# Reading an interface: mutations in a nanobody against an Actinomycetes methyltransferase

The target is a methyltransferase from Actinomycetes, possibly one domain of a longer protein.

Target, numbered sequentially as shown: MLTRLADASYDLVFIDADPIDQPDYVAEGVRLLRSGGVIVVHRAALGGRAGDPGARDAEVIAVREAARLIAEDERLTPALVPLGDGVLAAVRD

Starting nanobody, numbered the same way: QVQLQESGGGLVMTGGSLRLSCAVSGRSDDYRILAWFRQAPGKEREFVSGMRWTLGTTYSADSVKDRFTISRDKTKNTVYLQMNSLKPEDTAVYYCAAKRYSGRLEDLGPDDLDYWGQGTQVTVSS

Predicted complex (target, then binder):
Amino acid sequence: MLTRLADASYDLVFIDADPIDQPDYVAEGVRLLRSGGVIVVHRAALGGRAGDPGARDAEVIAVREAARLIAEDERLTPALVPLGDGVLAAVRD
Amino acid sequence: QVQLQESGGGLVMTGGSLRLSCAVSGRSDDYRILAWFRQAPGKEREFVSGMRWTLGTTYSADSVKDRFTISRDKTKNTVYLQMNSLKPEDTAVYYCAAKRYSGRLEDLGPDDLDYWGQGTQVTVSS
Repeated sequence: MLTRLADASYDLVFIDADPIDQPDYVAEGVRLLRSGGVIVVHRAALGGRAGDPGARDAEVIAVREAARLIAEDERLTPALVPLGDGVLAAVRD
Repeated sequence: QVQLQESGGGLVMTGGSLRLSCAVSGRSDDYRILAWFRQAPGKEREFVSGMRWTLGTTYSADSVKDRFTISRDKTKNTVYLQMNSLKPEDTAVYYCAAKRYSGRLEDLGPDDLDYWGQGTQVTVSS
């Protein structure tokens, strides 16, 4: 993902980065996404650990933060596709 | 805890340049966004420029975006504000600030920041 691109330039933003960095890539990826575009986050579940209340390591905290950014963004309609380590997708309106 | 210490302020003539520094201490996983704010006498703190610490993405307020540049040196844990073509209306106390959680750079207000430095005075004389 190129970080210096113009707003609303992309039909698809796919995030397959270190889980620690997911929140920053999501925030930047949504800026790049056009209306009707799709953002996809790979490794959004960390093998289920992201939903485990007892898991508190830095990767889990970051993955939860990224999911909250998507869930709380008024421009996005979120969905979850259960593939591999979890995929979180959303459509920008 | 994240601690921020600004330096490099001073008196400069209109049209001059100044570079501010902000030493960041604490755990790097406790902040995602670094920003500069400023407060002129009798005014509220206003956003100047911000950046994503890891990605290096920046955003600056329209009033300064062609004159001020935020940057960082990750090896020194330092954020900079290069201020060129200074004007009397740039006179203010400049604050370094940090946000723990990510978000939009273009929507940063003072209430969104979690950590603040003590400020450094910049005075631009005509």

Every structure and every binding effect below is computed, not measured, and any of them could be wrong.

## 1. R52→L/G56→V/Y101→D/S102→G

What happens when two CDR2 residues and two CDR3 residues of the starting design, the first baseline, change together as R52→L/G56→V/Y101→D/S102→G?

Computed binding goes down sharply, and the baseline stays. In the baseline, R52 lies against the target's A27 and forms a salt bridge with its E28. Y101 rests on E65, while S102 touches P23 and D24, hydrogen-bonds to D24, and uses its backbone to hydrogen-bond to E65. G56 has no steady contact. The candidate yields no dependable pose, so its new contacts can't be read. Losing the positive charge opposite E28 probably hurts, but four mutations share the blame.

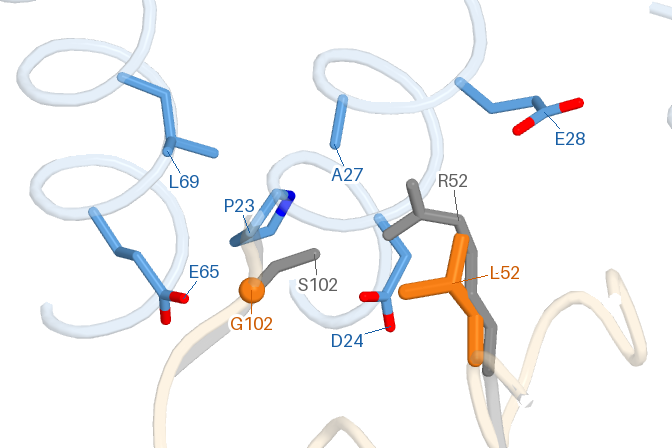
Close-up of R52→L and S102→G laid onto the earlier pose, with old side chains gray, new ones orange and target residues blue, including P23, D24, A27, E28 and E65. In every panel, a dashed line is a polar contact in that particular model; the text follows the consensus of the predictions, so the two can differ.

## 2. R32→H/T57→I/Y101→N/S102→V

How does the baseline respond to R32→H/T57→I/Y101→N/S102→V, which touches all three CDRs?

This candidate is strongly disfavored by the calculation, so the baseline is unchanged. R32, in CDR1, is busy: its side chain hydrogen-bonds to the backbone of the target's I20, contacts P23, D24 and E65, and forms salt bridges with D24 and E65. T57 sits against E28. The model cannot place the mutant reliably. One likely factor is that valine has no hydroxyl to replace the one serine offers D24, though the set doesn't show which mutation matters most.

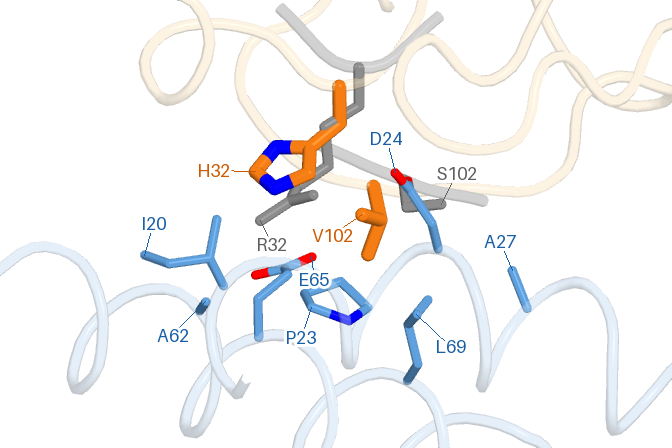
Close-up of R32→H and S102→V beside target residues I20, P23, D24 and E65.

## 3. L55→K

What does a single CDR2 mutation, L55→K, do?

It is predicted to destabilize the complex by a wide margin, and the baseline holds. L55 nestles against the target's D24 and Y25. Lysine might seem welcome beside an acidic residue, yet the modelled complex loses its dependable pose. A plausible reading is that this spot values a nonpolar side chain over a charged one. Because the mutation stands alone, the predicted loss belongs to it.

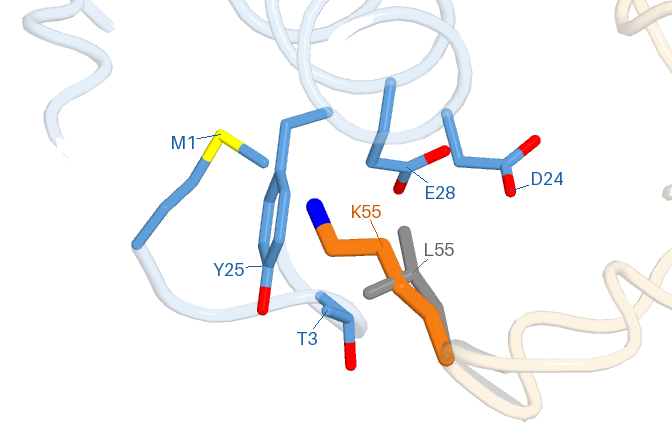
Close-up of L55→K laid onto the earlier pose, near target residues T3, D24, Y25 and E28.

## 4. R32→Q/T54→G/L55→W/S102→A

Would the baseline tolerate R32→Q/T54→G/L55→W/S102→A, spread over CDR1, CDR2 and CDR3?

By the model, this candidate is far less likely to bind, and it is not carried forward. Glutamine is polar but uncharged, so it cannot keep R32's salt bridges with the target's D24 and E65; that is a probable part of the loss. T54 only grazes D21 in the baseline, L55 contacts D24 and Y25, and S102 holds D24 and E65. With no trustworthy pose for the mutant, the effects of the larger tryptophan and the smaller glycine and alanine can't be separated.

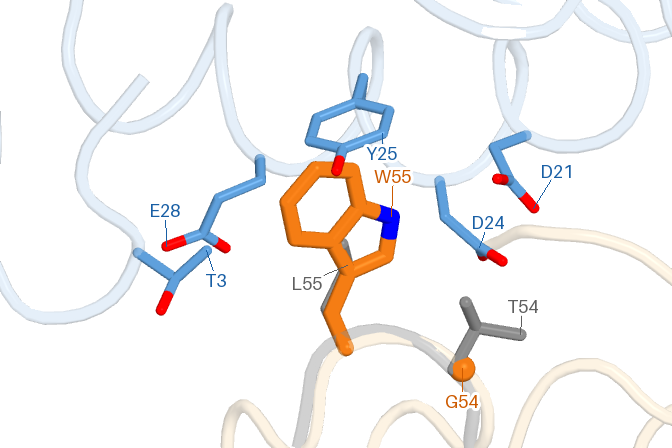
Close-up of T54→G and L55→W laid onto the earlier pose, near target residues D21, D24, Y25 and E28.

## 5. R52→S

What if only R52 changes, as R52→S in CDR2?

Computed binding falls heavily, and the baseline remains in place. R52 meets the target's A27 and pairs its charge with E28. Serine is short and neutral, so it cannot form that salt bridge, which is the likeliest reason for the drop. No reliable pose emerges. Here one mutation is enough to cause the predicted damage.

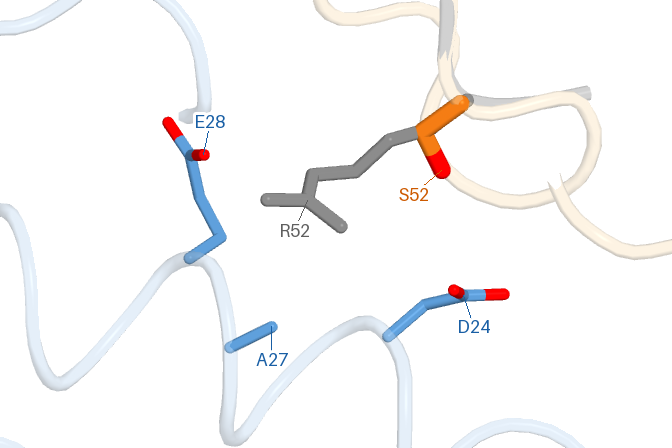
Close-up of R52→S laid onto the earlier pose, near target residues D24, A27 and E28.

## 6. R32→S/R52→K/Y101→D/S102→T

Can the baseline absorb R32→S/R52→K/Y101→D/S102→T, in which two of the replacements are chemically close to the originals?

The calculation disfavors it strongly, so the baseline is kept. Lysine preserves the positive charge of R52, and threonine preserves the hydroxyl of S102. Serine at 32, however, gives up the charge that R32 directs at the target's D24 and E65, a likely contributor. The pose is again undependable, and the result doesn't tell us whether either conservative replacement would be tolerated alone.

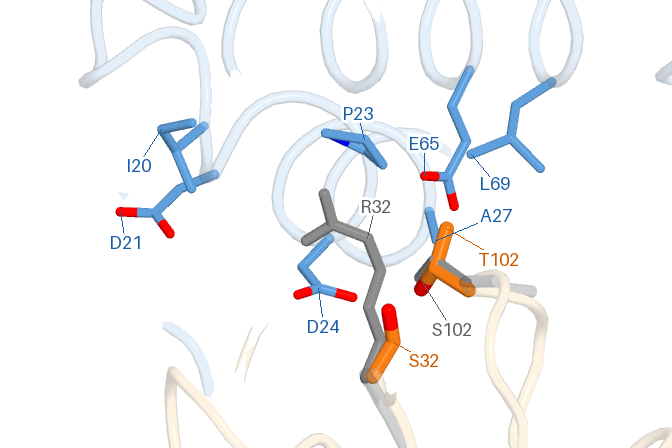
Close-up of R32→S and S102→T laid onto the earlier pose, near target residues I20, P23, D24 and E65.

## 7. R52→N

Does asparagine work at position 52, in the single mutation R52→N?

It is predicted to destabilize the complex greatly, leaving the baseline as it was. Asparagine is polar, but it carries no charge to pair with the target's E28. As with serine, the missing charge is the simplest explanation, and the model finds no convincing placement. Polarity alone does not appear to be enough here.

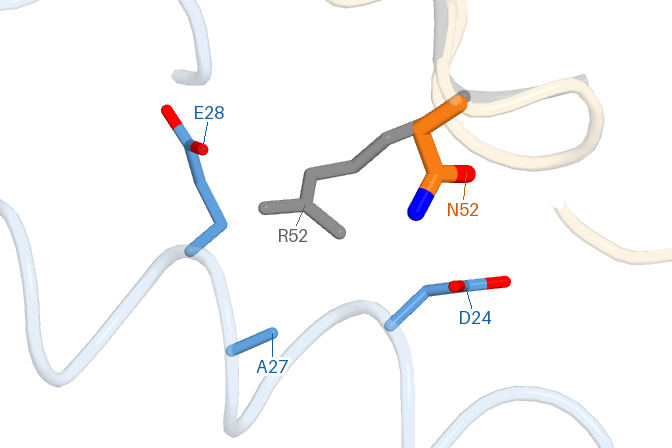
Close-up of R52→N laid onto the earlier pose, near target residues D24, A27 and E28.

## 8. R32→K

If positive charge is what matters in CDR1, should R32→K be harmless?

The model says no: this candidate is much less likely to bind, and the baseline stands. R32 combines salt bridges to the target's D24 and E65 with a side-chain hydrogen bond to the backbone of I20. Lysine keeps the charge but has fewer hydrogen-bonding groups, so it may not serve all these partners at once. That remains an inference, because no reliable pose shows what lysine does.

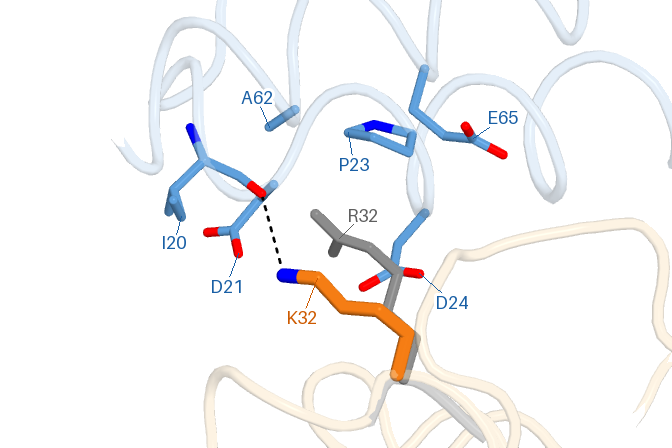
Close-up of R32→K near target residues I20, P23, D24 and E65.

## 9. R104→Y

What follows from R104→Y, which exchanges a charged CDR3 side chain for an aromatic one?

The calculation favors it by a large margin, and this candidate becomes the new baseline. R104 had salt bridges with the target's D73 and E74 but sat close to R75, which has the same charge. Y104 instead lies against A27, V30, L69 and D73, and hydrogen-bonds to D73. A likely reason for the gain is that the aromatic ring suits the nonpolar residues here while its hydroxyl still serves D73. Elsewhere, R52 gains a salt bridge with D24 and contact with E28, and the binder's E106 comes to rest on R31.

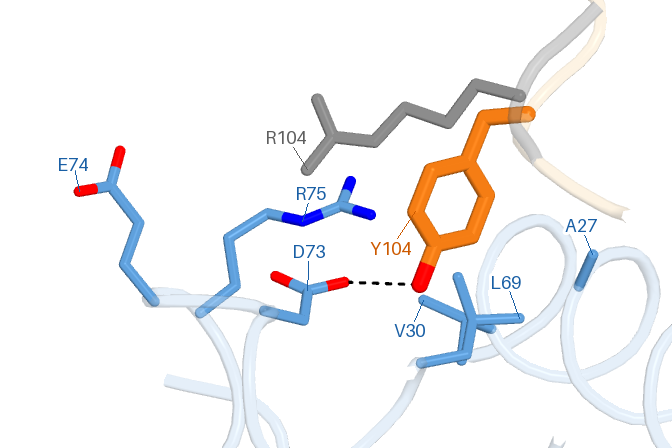
Close-up of R104→Y near target residues A27, V30, L69, D73, E74 and R75.

## 10. R32→A/G56→K/S102→N/L105→F

Starting from the new baseline, what does R32→A/G56→K/S102→N/L105→F do?

Computed binding drops severely, and the baseline does not move. R32 still bonds to the backbone of the target's I20 and bridges D24 and E65, and S102 keeps its contacts with P23, D24 and E65. G56 has no steady partner, and L105 makes only slight contact with E28. Alanine can offer neither charge nor a side-chain hydrogen bond, which probably costs the design something. The lack of a dependable pose leaves the other three contributions unresolved.

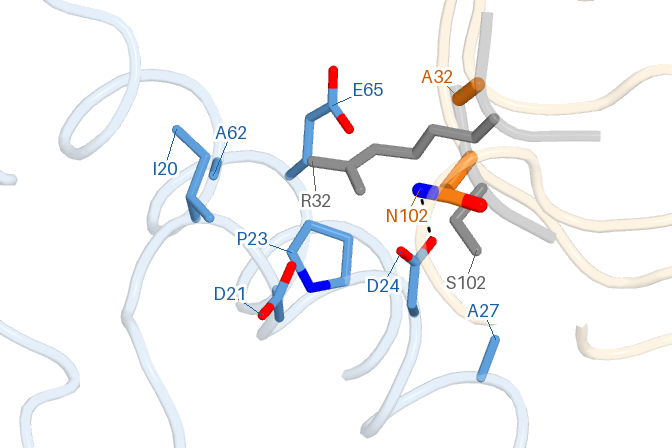
Close-up of R32→A and S102→N near target residues I20, P23, D24 and E65.

## 11. R32→H

What does histidine do at position 32 when R32→H is the only mutation?

It is predicted to destabilize the complex strongly, so the baseline persists. This time the contacts can be compared: H32 has only a faint touch on the target's D24, in place of arginine's bonds to I20, D24 and E65. Histidine is smaller and often uncharged, which may explain the weaker hold. Other contacts go too: the S102 backbone bond to E65, Y104 against L69, and E106 against R31.

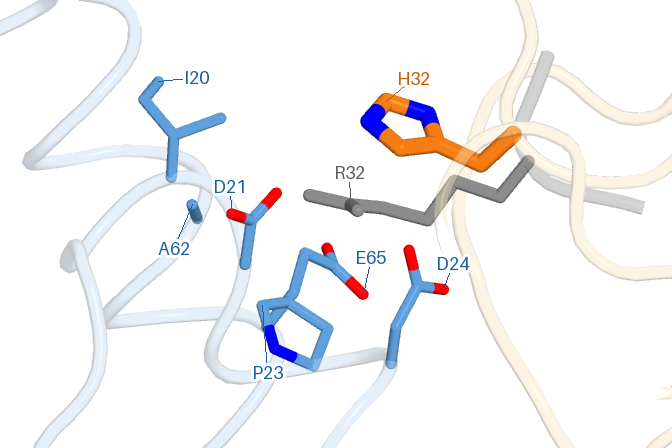
Close-up of R32→H near target residues I20, P23, D24 and E65.

## 12. T54→S/L55→I/Y101→L/E106→K

How does the baseline fare with T54→S/L55→I/Y101→L/E106→K, two mutations in CDR2 and two in CDR3?

By the model, it is plainly more likely to bind, and it becomes the new baseline. S54 now hydrogen-bonds to the target's D21, which T54 merely grazed. I55 keeps D24 and Y25 and adds D21, while L101 stays on E65. At 106, glutamate's contact with R31 gives way to a lysine salt bridge with D7, as opposite charges would allow. The backbone of T58 also gains a hydrogen bond to T3. The improvement belongs to the set; no single mutation can claim it.

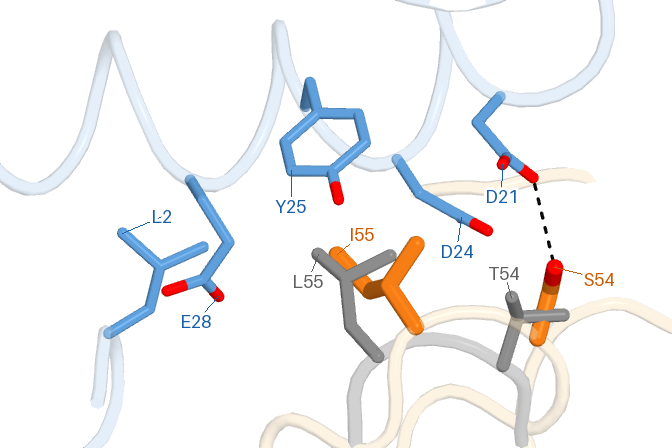
Close-up of T54→S and L55→I near target residues D21, D24, Y25 and E28.

## 13. R52→K/S54→R/I55→Y/T57→K

What if CDR2 takes on more bulk and charge through R52→K/S54→R/I55→Y/T57→K?

The calculation rejects this candidate by a wide margin, and the baseline is retained. In it, R52 pairs with the target's D24 and E28, S54 bonds to D21, I55 covers D21, D24 and Y25, and T57 sits on L2 and E28. Extra positive charge might look suited to so many acids, but no reliable pose results. Larger side chains may simply fit poorly in a settled surface, though the contacts cannot single out a culprit.

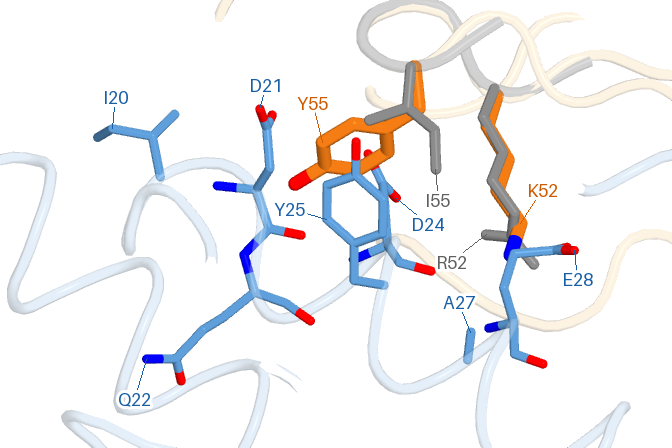
Close-up of R52→K and I55→Y laid onto the earlier pose, near target residues D21, D24, Y25 and E28.

## 14. L101→Y/G103→R/L108→I/L113→P

What is the effect of four CDR3 mutations, L101→Y/G103→R/L108→I/L113→P?

Computed binding declines steeply, and the baseline carries on. L101 rests on the target's E65, and G103 lightly meets A27 and L69, but L108 and L113 have no steady target contact. Contacts therefore explain little. Proline restricts the backbone, so it may disturb the loop's shape, but the undependable pose cannot confirm this.

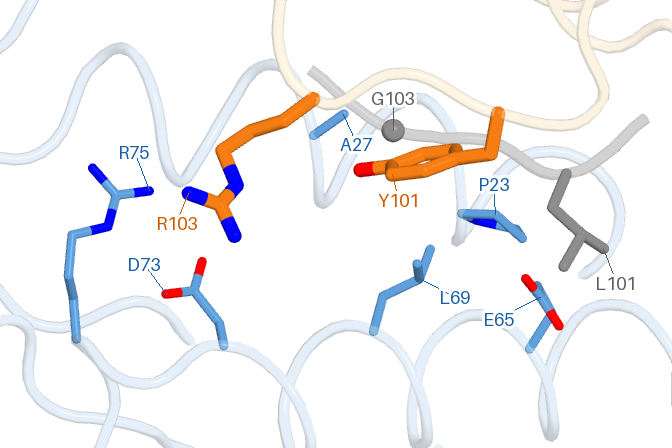
Close-up of L101→Y and G103→R near target residues A27, E65, L69, D73 and R75.

## 15. L101→Y

And L101→Y by itself?

Computed binding is essentially unchanged, so the baseline stays. Tyrosine and leucine both rest on the target's E65, and both offer a sizeable, largely nonpolar surface, which may be why they are interchangeable. The comparison also suggests that the loss in the previous candidate came from G103→R, L108→I or L113→P, alone or combined.

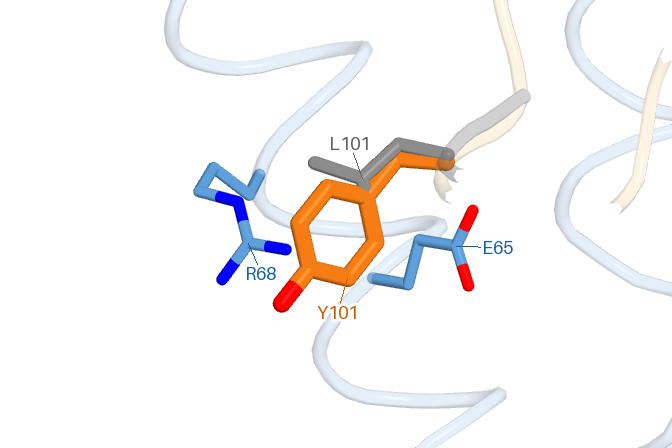
Close-up of L101→Y near target residues E65 and R68.

## 16. L101→K

Does position 101 accept a positive charge, as L101→K?

This candidate is strongly disfavored by the calculation, and the baseline is not replaced. K101 comes close to the target's R68, and the contact with E65 is no longer seen. Repulsion between like charges is the probable reason, even with an acidic residue nearby.

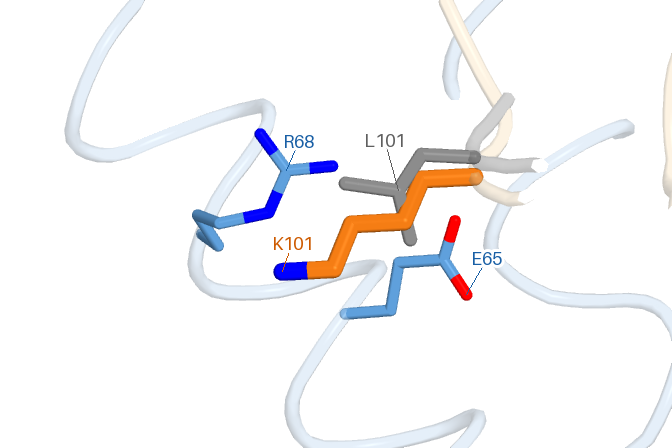
Close-up of L101→K near target residues E65 and R68.

The overall best is therefore the baseline carrying R104→Y/T54→S/L55→I/Y101→L/E106→K. It is predicted to bind far better than the starting design, with moderate confidence in its modelled interface.

Final design: QVQLQESGGGLVMTGGSLRLSCAVSGRSDDYRILAWFRQAPGKEREFVSGMRWSIGTTYSADSVKDRFTISRDKTKNTVYLQMNSLKPEDTAVYYCAAKRLSGYLKDLGPDDLDYWGQGTQVTVSS

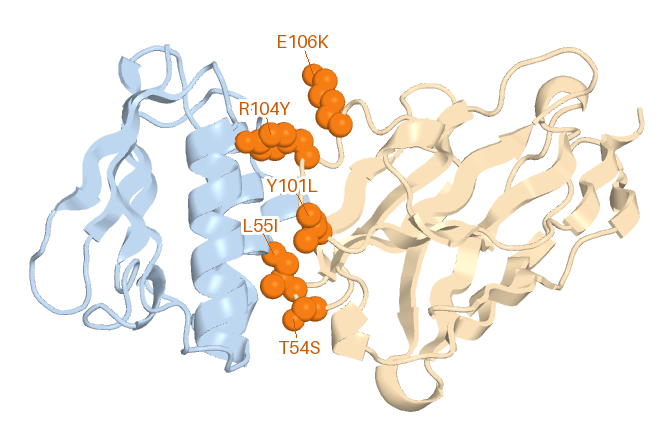
The whole final complex, with the target pale blue, the binder pale orange and the side chains that differ from the start as orange spheres.

## What this target wants from a binder

The predictions favor a binder that answers the target's acidic surface with well-placed arginines and covers its nonpolar patches with uncharged side chains.

Position 32 calls for arginine, which reaches I20, D24 and E65. Lysine and histidine each fail alone, so positive charge by itself is not enough. Position 52 also favors arginine, facing D24 and E28; serine and asparagine fail alone, while leucine and lysine were tried only in company.

Position 104 favors tyrosine over arginine, for contact with A27, V30 and L69 plus a hydrogen bond to D73. Position 55 suits leucine or isoleucine and should not be lysine; tryptophan and tyrosine appeared only in failing groups. Position 101 takes leucine or tyrosine about equally, but not lysine, which approaches R68.

Other preferences are less certain. Serine at 54, beside D21, and lysine at 106, facing D7, arrived in a successful group, so their separate worth is unknown. Serine at 102 contacts P23, D24 and E65, and every candidate that replaced it did badly, but always alongside other mutations. The same caution applies to threonine at 57.

What to avoid, then, is removing the arginines at 32 and 52, or adding positive charge at 55 or 101 merely because acids are near. Changes at 103, 108 and 113 also deserve care: together they appear harmful, even though the last two make no steady contact with the target.